User: How does a nanobody grip a surface where charged glutamates lie among hydrophobic side chains? The target is a Streptococcus acetyltransferase, possibly one domain of it.

Target: MTELEKMLAGHLYDASDPVLRQEREVARKQMANFNRELEPKKRSSILKEWLGQTGQDIYMEPHFVCDYGSNIYLGENFYANFNTTMLDVCEIHIGKNAMIGPNCQFLYL

Starting nanobody: QVQLQESGGGLVQAGGSLRLSCAASGSDSPFSAMGWYRQAPGKQREFVAISRKLGNYYAGSVKGRFTISRDNAKNTVYLQMNSLEPEDTAVYYCNVILLGVIYWGQGTQVTVSA

The two are predicted to dock like this:
């Protein structure tokens, strides 16, 4: 198994693996881009390019933080208010029509 | 129940090409990863390629010759195998990952003759 597969399956894994580091590096850049972008449509486009999957009509307020982003799967009509945290070492799947209030945290240990 | 159906294996001469397909069914949720492994007789199963949203990753032995791609609308992953060598002879298995569970196909035989 690759280190990526071990991580997703909840096994012990090497976080220094080059693939895992590369995906976290993308996540840090995309978080910075998202959180400084003032235009809501551009913020949504950043999520669509980056997250594992999204719907067409999605909306999220800054300041968003996560581990990877690429392990997050959003359904259609997703809405999140300010300061959402998603620690997506494990996959996070959110169904359609979800409305997330401010300061919501999705935490996995 | 997630089910995987592989196709596209067969016999080909060295230098030739094959395209493997693996169709996944039984899930409404997208797969976090879709990939390929192979196992030659008497050897351990080895990683070939994996497709992620942010990019595709390859084993060193196939980089530049094999290309993984996927069609999310069909939940299908492909492996385009070019410049095949006899050492590529193996049973090729697709896998997918959903919600931390890894699902495996039954395998398809690829045989490369000299």
């Amino acid at each position: 198994m690759t280190e990526l597969e071990k991580m997703l399956a909840g096994h012990l894994y090497d976080a220094s693996d080059p693939v895992l580091r590369q995906e976290r590096e993308v996540a840090r850049k995309q978080m910075a881009n998202f959180n400084r972008e003032l235009e809501p449509k551009k913020r949504s486009s950043i999520l669509k390019e980056w997250l594992g999957q999204t719907g067409q009509d999605i909306y999220m307020e800054p300041h968003f933080v996560c581990d990877y982003g690429s392990n997050i799967y959003l359904g259609e009509n997703f809405y999140a208010n300010f300061n959402t945290t998603m620690l997506d070492v494990c996959e996070i799947h959110i169904g359609k029509n979800a409305m997330i209030g401010p300061n919501c945290q999705f935490l996995y240990l | 129940q997630v089910q995987l159906q592989e196709s596209g294996g067969g016999l080909v001469q060295a230098g030739g090409s094959l395209r493997l397909s693996c169709a996944a069914s039984g899930s409404d949720s997208p797969f976090s990863a879709m990939g390929w492994y192979r196992q030659a007789p008497g050897k351990q199963r080895e990683f070939v390629a994996i497709s992620r949203k942010l990019g595709n990753y390859y084993a060193g032995s196939v980089k530049g010759r094999f290309t993984i791609s996927r069609d999310n609308a069909k939940n299908t992953v492909y492996l385009q195998m070019n410049s095949l060598e006899p050492e590529d002879t193996a049973v090729y298995y697709c896998n997918v990952i959903l919600l931390g569970v890894i699902y495996w196909g039954q395998g398809t035989q690829v045989t490369v003759s000299a």

Model: It has to cover nonpolar patches while replacing the water it strips from polar groups. All structures here are predicted, and the binding outcomes are computed from them, not measured. Numbering is sequential along each chain, without an antibody scheme.

Initially, the binder's CDR1 lies by target Tyr73, CDR2 by Glu23, and CDR3 by Leu8 and Glu91, while its framework meets the target's N-terminus. Each step edits the parent, the best design so far.

User: What does Pro30Leu + Ile102Leu do?

Model: Predicted binding is about unchanged, so the parent stays. In CDR1, Leu30 trades proline's packing on target Tyr73 for a backbone hydrogen bond to Gln53. In CDR3, either residue at 102 rests against target Met1.

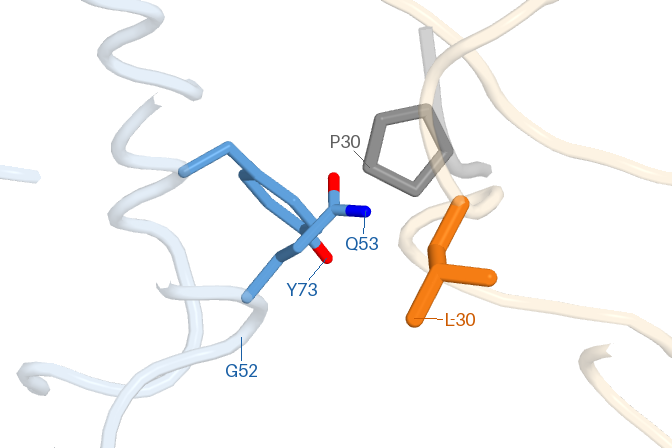
Pro30Leu near target Gln53 and Tyr73, with the old side chain gray, the new one orange and target residues blue. These views use one predicted model apiece and draw its polar contacts as dashes; a bond that most other predictions lack is treated as absent in the text.

User: And Ser29Leu + Ile97Val?

Model: Computed binding goes up, and both edits carry forward. CDR3's smaller Val97 keeps target Leu8 but leaves Glu5. In CDR1, Ser29 grazes target His93, while Leu29 finds no lasting partner. These contacts don't explain the gain.

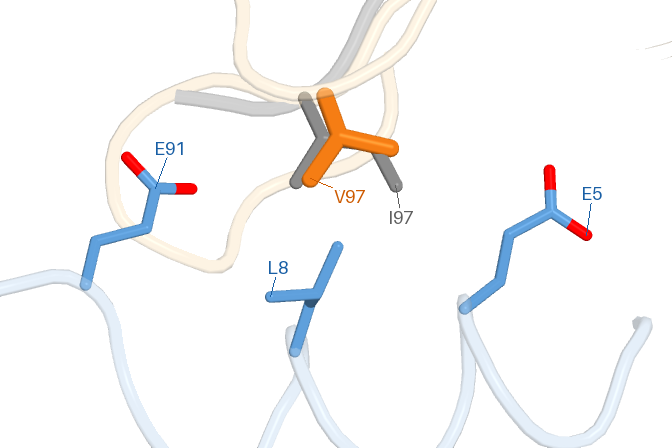
Ile97Val beside target Glu5, Leu8 and Glu91.

User: What about Ser32Pro in CDR1?

Model: Predicted binding holds level, and the edit is dropped. Proline still lies against target Tyr73 and Glu91 but loses serine's hydrogen bond to Glu91, suggesting that bond is dispensable.

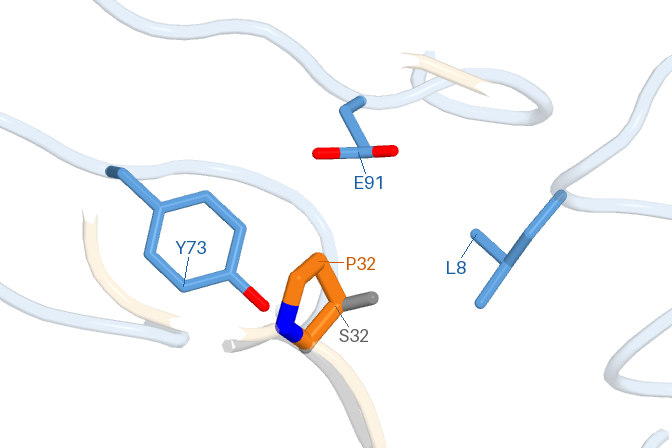
Ser32Pro near target Tyr73 and Glu91.

User: And Ser32Pro + Leu98Arg?

Model: This pair is predicted to boost binding and becomes the parent. CDR3's Leu98 hardly reaches target Glu91, whereas Arg98 forms a salt bridge with it. Pro32 sits against target Leu8 and Glu91. Since proline alone changes little, the added charge pairing is the likely cause, although the edits may cooperate.

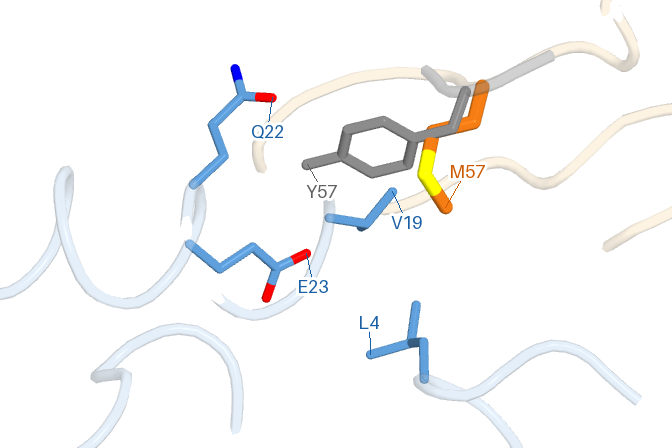
User: What follows from Pro32Leu + Arg98Ile?

Model: Before that, one step belongs between the last two: Tyr57Met, made in CDR2 of the parent that still has Ser32 and Leu98. It sharply reduces predicted binding and is dropped. Methionine keeps target Val19 but loses tyrosine's hydrogen bond to Glu23, so this position seems to need a donor.

As for Pro32Leu + Arg98Ile, computed binding goes down steeply. Leu32 touches target Tyr73 instead of Leu8, and Ile98 only brushes Glu91. Losing the salt bridge is a plausible cause, though the edits aren't separated.

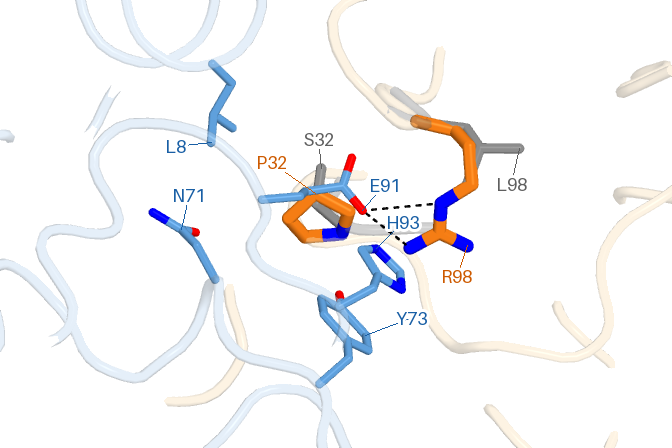
Ser32Pro + Leu98Arg near target Leu8, Tyr73 and Glu91.



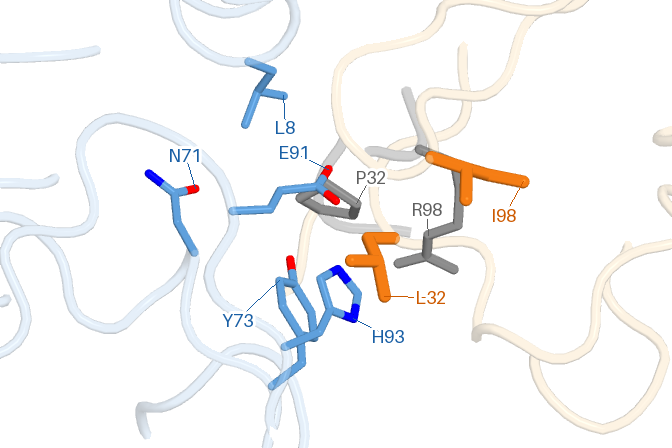
Pro32Leu + Arg98Ile near target Leu8, Tyr73 and Glu91.

User: How does Pro30Leu + Tyr57His fare?

Model: Predicted binding is essentially unchanged, so the parent stands. Leu30 adds a backbone hydrogen bond to target Gln53. His57, like tyrosine, packs against target Val19 and Glu23 and hydrogen-bonds to Glu23. The contrast with methionine suggests that a ring bearing a donor suits this spot.

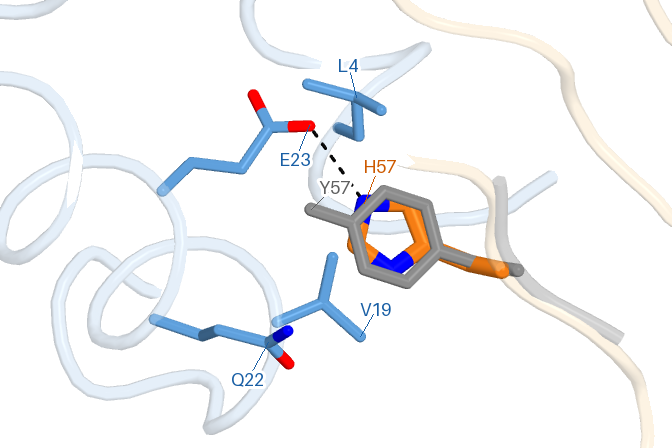
Tyr57His beside target Val19 and Glu23.

User: What about Pro30Asn + Asn95Tyr?

Model: Predicted binding is greatly reduced, and no reliable pose emerges. In the parent, Pro30 meets target Gln53 and Tyr73, and CDR3's Asn95 hydrogen-bonds to target Glu5. A bulky tyrosine may not fit there, but either edit could be responsible.

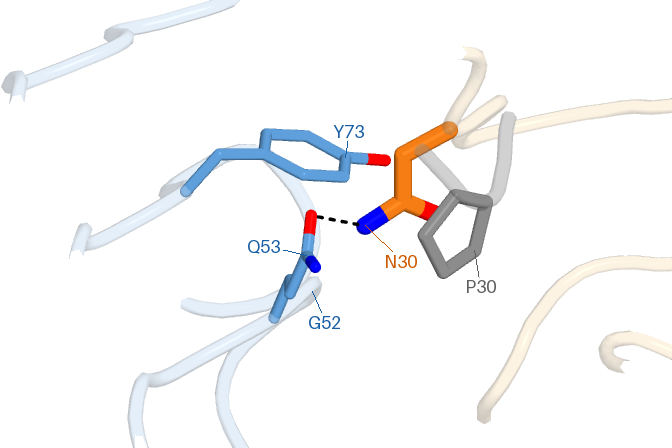
Pro30Asn near target Gln53 and Tyr73.

User: And Leu29Phe + Gly100Tyr?

Model: Computed binding stays about the same, and neither is kept. Both old residues merely skim the target. Phe29 now lies against target Tyr73 and His93, while CDR3's Tyr100 covers Ala9, Cys90 and Tyr108 and hydrogen-bonds to Tyr108. More contact need not mean a better prediction.

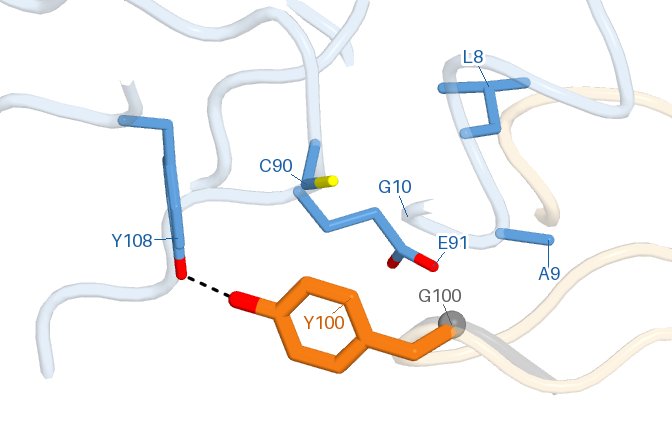
Gly100Tyr beside target Ala9, Cys90 and Tyr108.

User: What does Arg52Lys + Arg98Ser do?

Model: It is predicted to diminish binding severely, leaving the pose uncertain. The parent's Arg52, in CDR2, forms a salt bridge with target Glu23 and hydrogen bonds to Ser70 and Asn71. Lysine keeps the charge but probably cannot span those partners as arginine's broad guanidinium group does. Serine also removes the charge facing target Glu91.

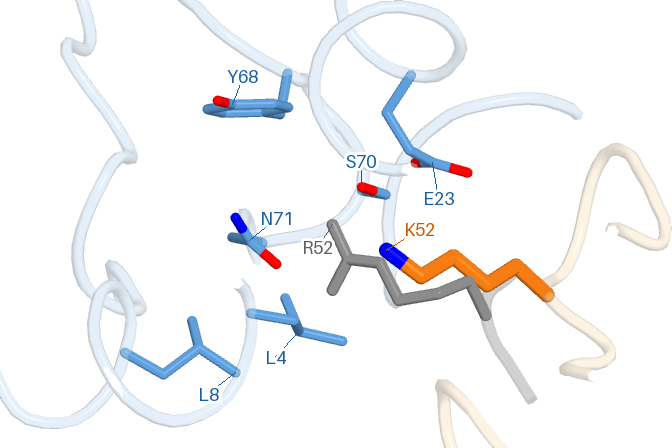
Arg52Lys near target Glu23, Ser70 and Asn71.

User: And Gly100Leu?

Model: Predicted binding is improved, making this the parent. Where glycine offers almost no contact, leucine settles onto target Ala9 and Cys90, plausibly burying a small nonpolar patch. Tyrosine reaches that patch too, so its bulk, its polarity or the accompanying Phe29 may offset the benefit.

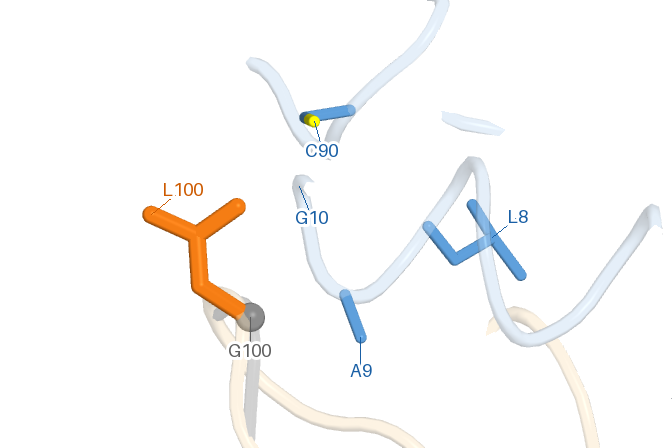
Gly100Leu beside target Ala9 and Cys90.

User: How about Arg52Trp + Leu99Ile?

Model: Computed binding goes far down. In CDR3, Ile99 preserves leucine's backbone hydrogen bond to target Glu91 and its packing against His93. Trp52 newly touches target Met7, Leu20 and Tyr68 and keeps the Ser70 bond, but loses the Glu23 salt bridge and the Asn71 bond. Extra packing apparently cannot replace those polar links.

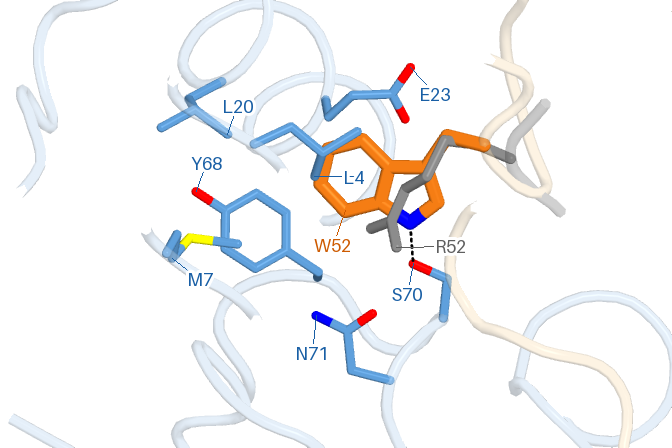
Arg52Trp among target Met7, Leu20, Glu23, Tyr68 and Ser70.

User: What happens with Lys53Asn in CDR2?

Model: Predicted binding is reduced. Lysine hydrogen-bonds to the backbone of target Leu51, and asparagine reaches both that and the Trp50 backbone, so the contacts don't account for the loss. Removing positive charge near an acidic target may contribute.

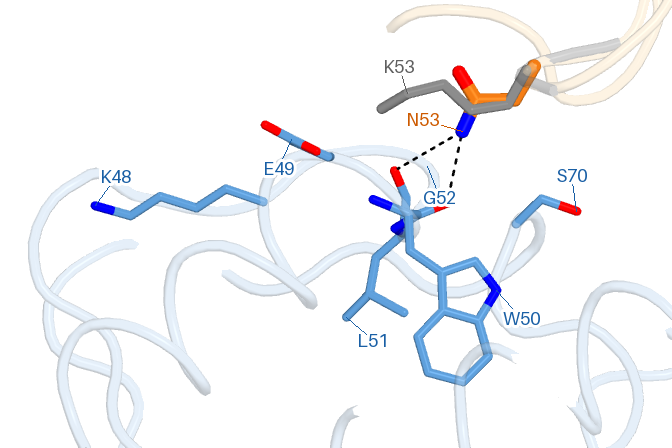
Lys53Asn near target Trp50 and Leu51.

User: And Arg52Gln + Arg98Lys?

Model: Computed binding drops sharply, with no dependable pose. Neutral glutamine cannot reproduce Arg52's salt bridge to target Glu23. Lys98 could in principle still pair with target Glu91, but this step cannot show whether it does.

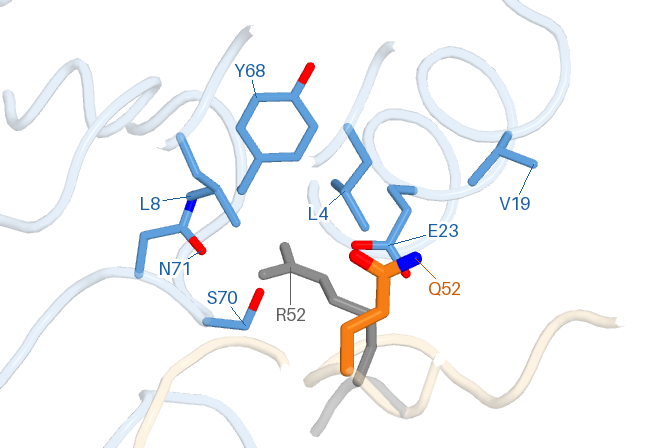
Arg52Gln laid onto the parent's pose, near target Glu23, Ser70 and Asn71.

User: What about Arg52Asp + Tyr57Phe?

Model: Predicted binding is much reduced, and the binder cannot be placed with confidence. Both parent residues bond to target Glu23. Aspartate would bring a like charge toward it, and phenylalanine lacks tyrosine's hydroxyl, so both edits may hurt.

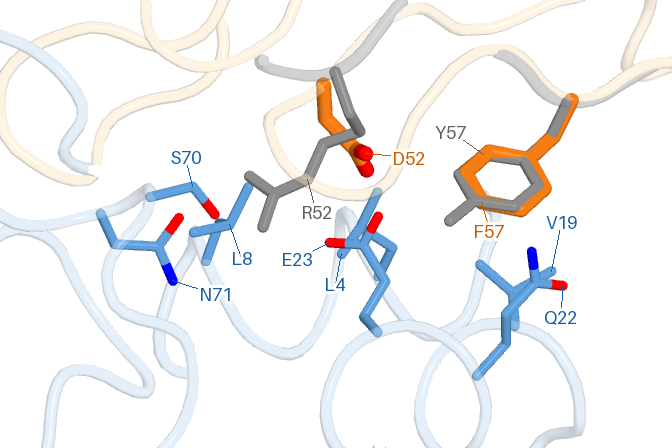
Arg52Asp + Tyr57Phe laid onto the parent's pose, near target Val19 and Glu23.

User: And Arg52Gln + Leu99Asp?

Model: The pair is predicted to diminish binding greatly. Gln52 still touches target Glu23, but without the salt bridge or the bonds to Ser70 and Asn71. Asp99 gives up leucine's backbone bond and packing, and puts a negative charge beside target Glu91, which probably repels it.

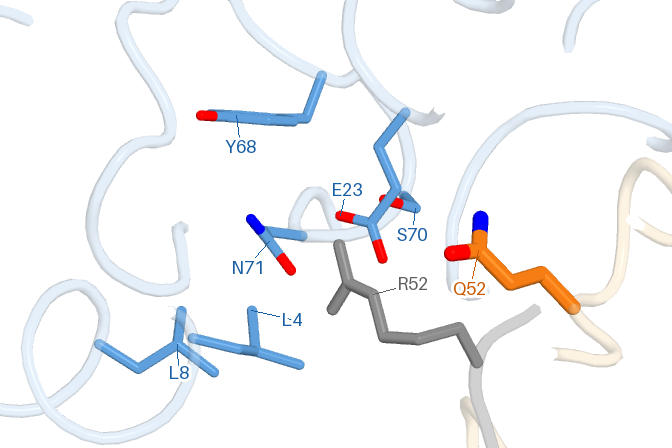
Arg52Gln beside target Glu23, Ser70 and Asn71.

User: Which design comes out best overall?

Model: The one carrying Ser29Leu + Ser32Pro + Ile97Val + Leu98Arg + Gly100Leu. Its predicted binding is greatly improved over the start, and its interface is modelled with confidence.

Final nanobody: QVQLQESGGGLVQAGGSLRLSCAASGSDLPFPAMGWYRQAPGKQREFVAISRKLGNYYAGSVKGRFTISRDNAKNTVYLQMNSLEPEDTAVYYCNVVRLLVIYWGQGTQVTVSA

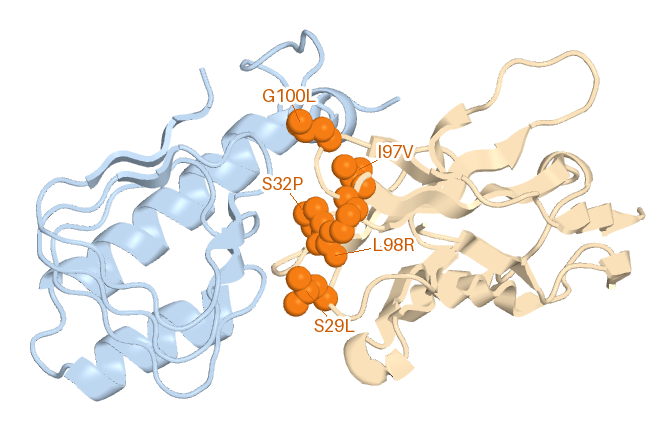
The final complex, with the target pale blue, the binder pale orange and side chains that differ from the start as orange spheres.

User: So what does this target want from a binder?

Model: The predictions favor positive charges and hydrogen-bond donors facing its glutamates. Target Glu23 is best served by binder Arg52 together with a donor ring, tyrosine or histidine, at 57. Every replacement of Arg52 fares poorly, though each comes with another edit. Target Glu91 pairs with binder Arg98, while target Glu5 takes hydrogen bonds from binder Tyr37 and Asn95.

Around these polar anchors, the predictions favor lysine over asparagine at binder position 53, and leucine at 100 against target Ala9 and Cys90. They argue against placing acidic residues beside the glutamates, removing the donor at 57, or trading a salt bridge for hydrophobic bulk.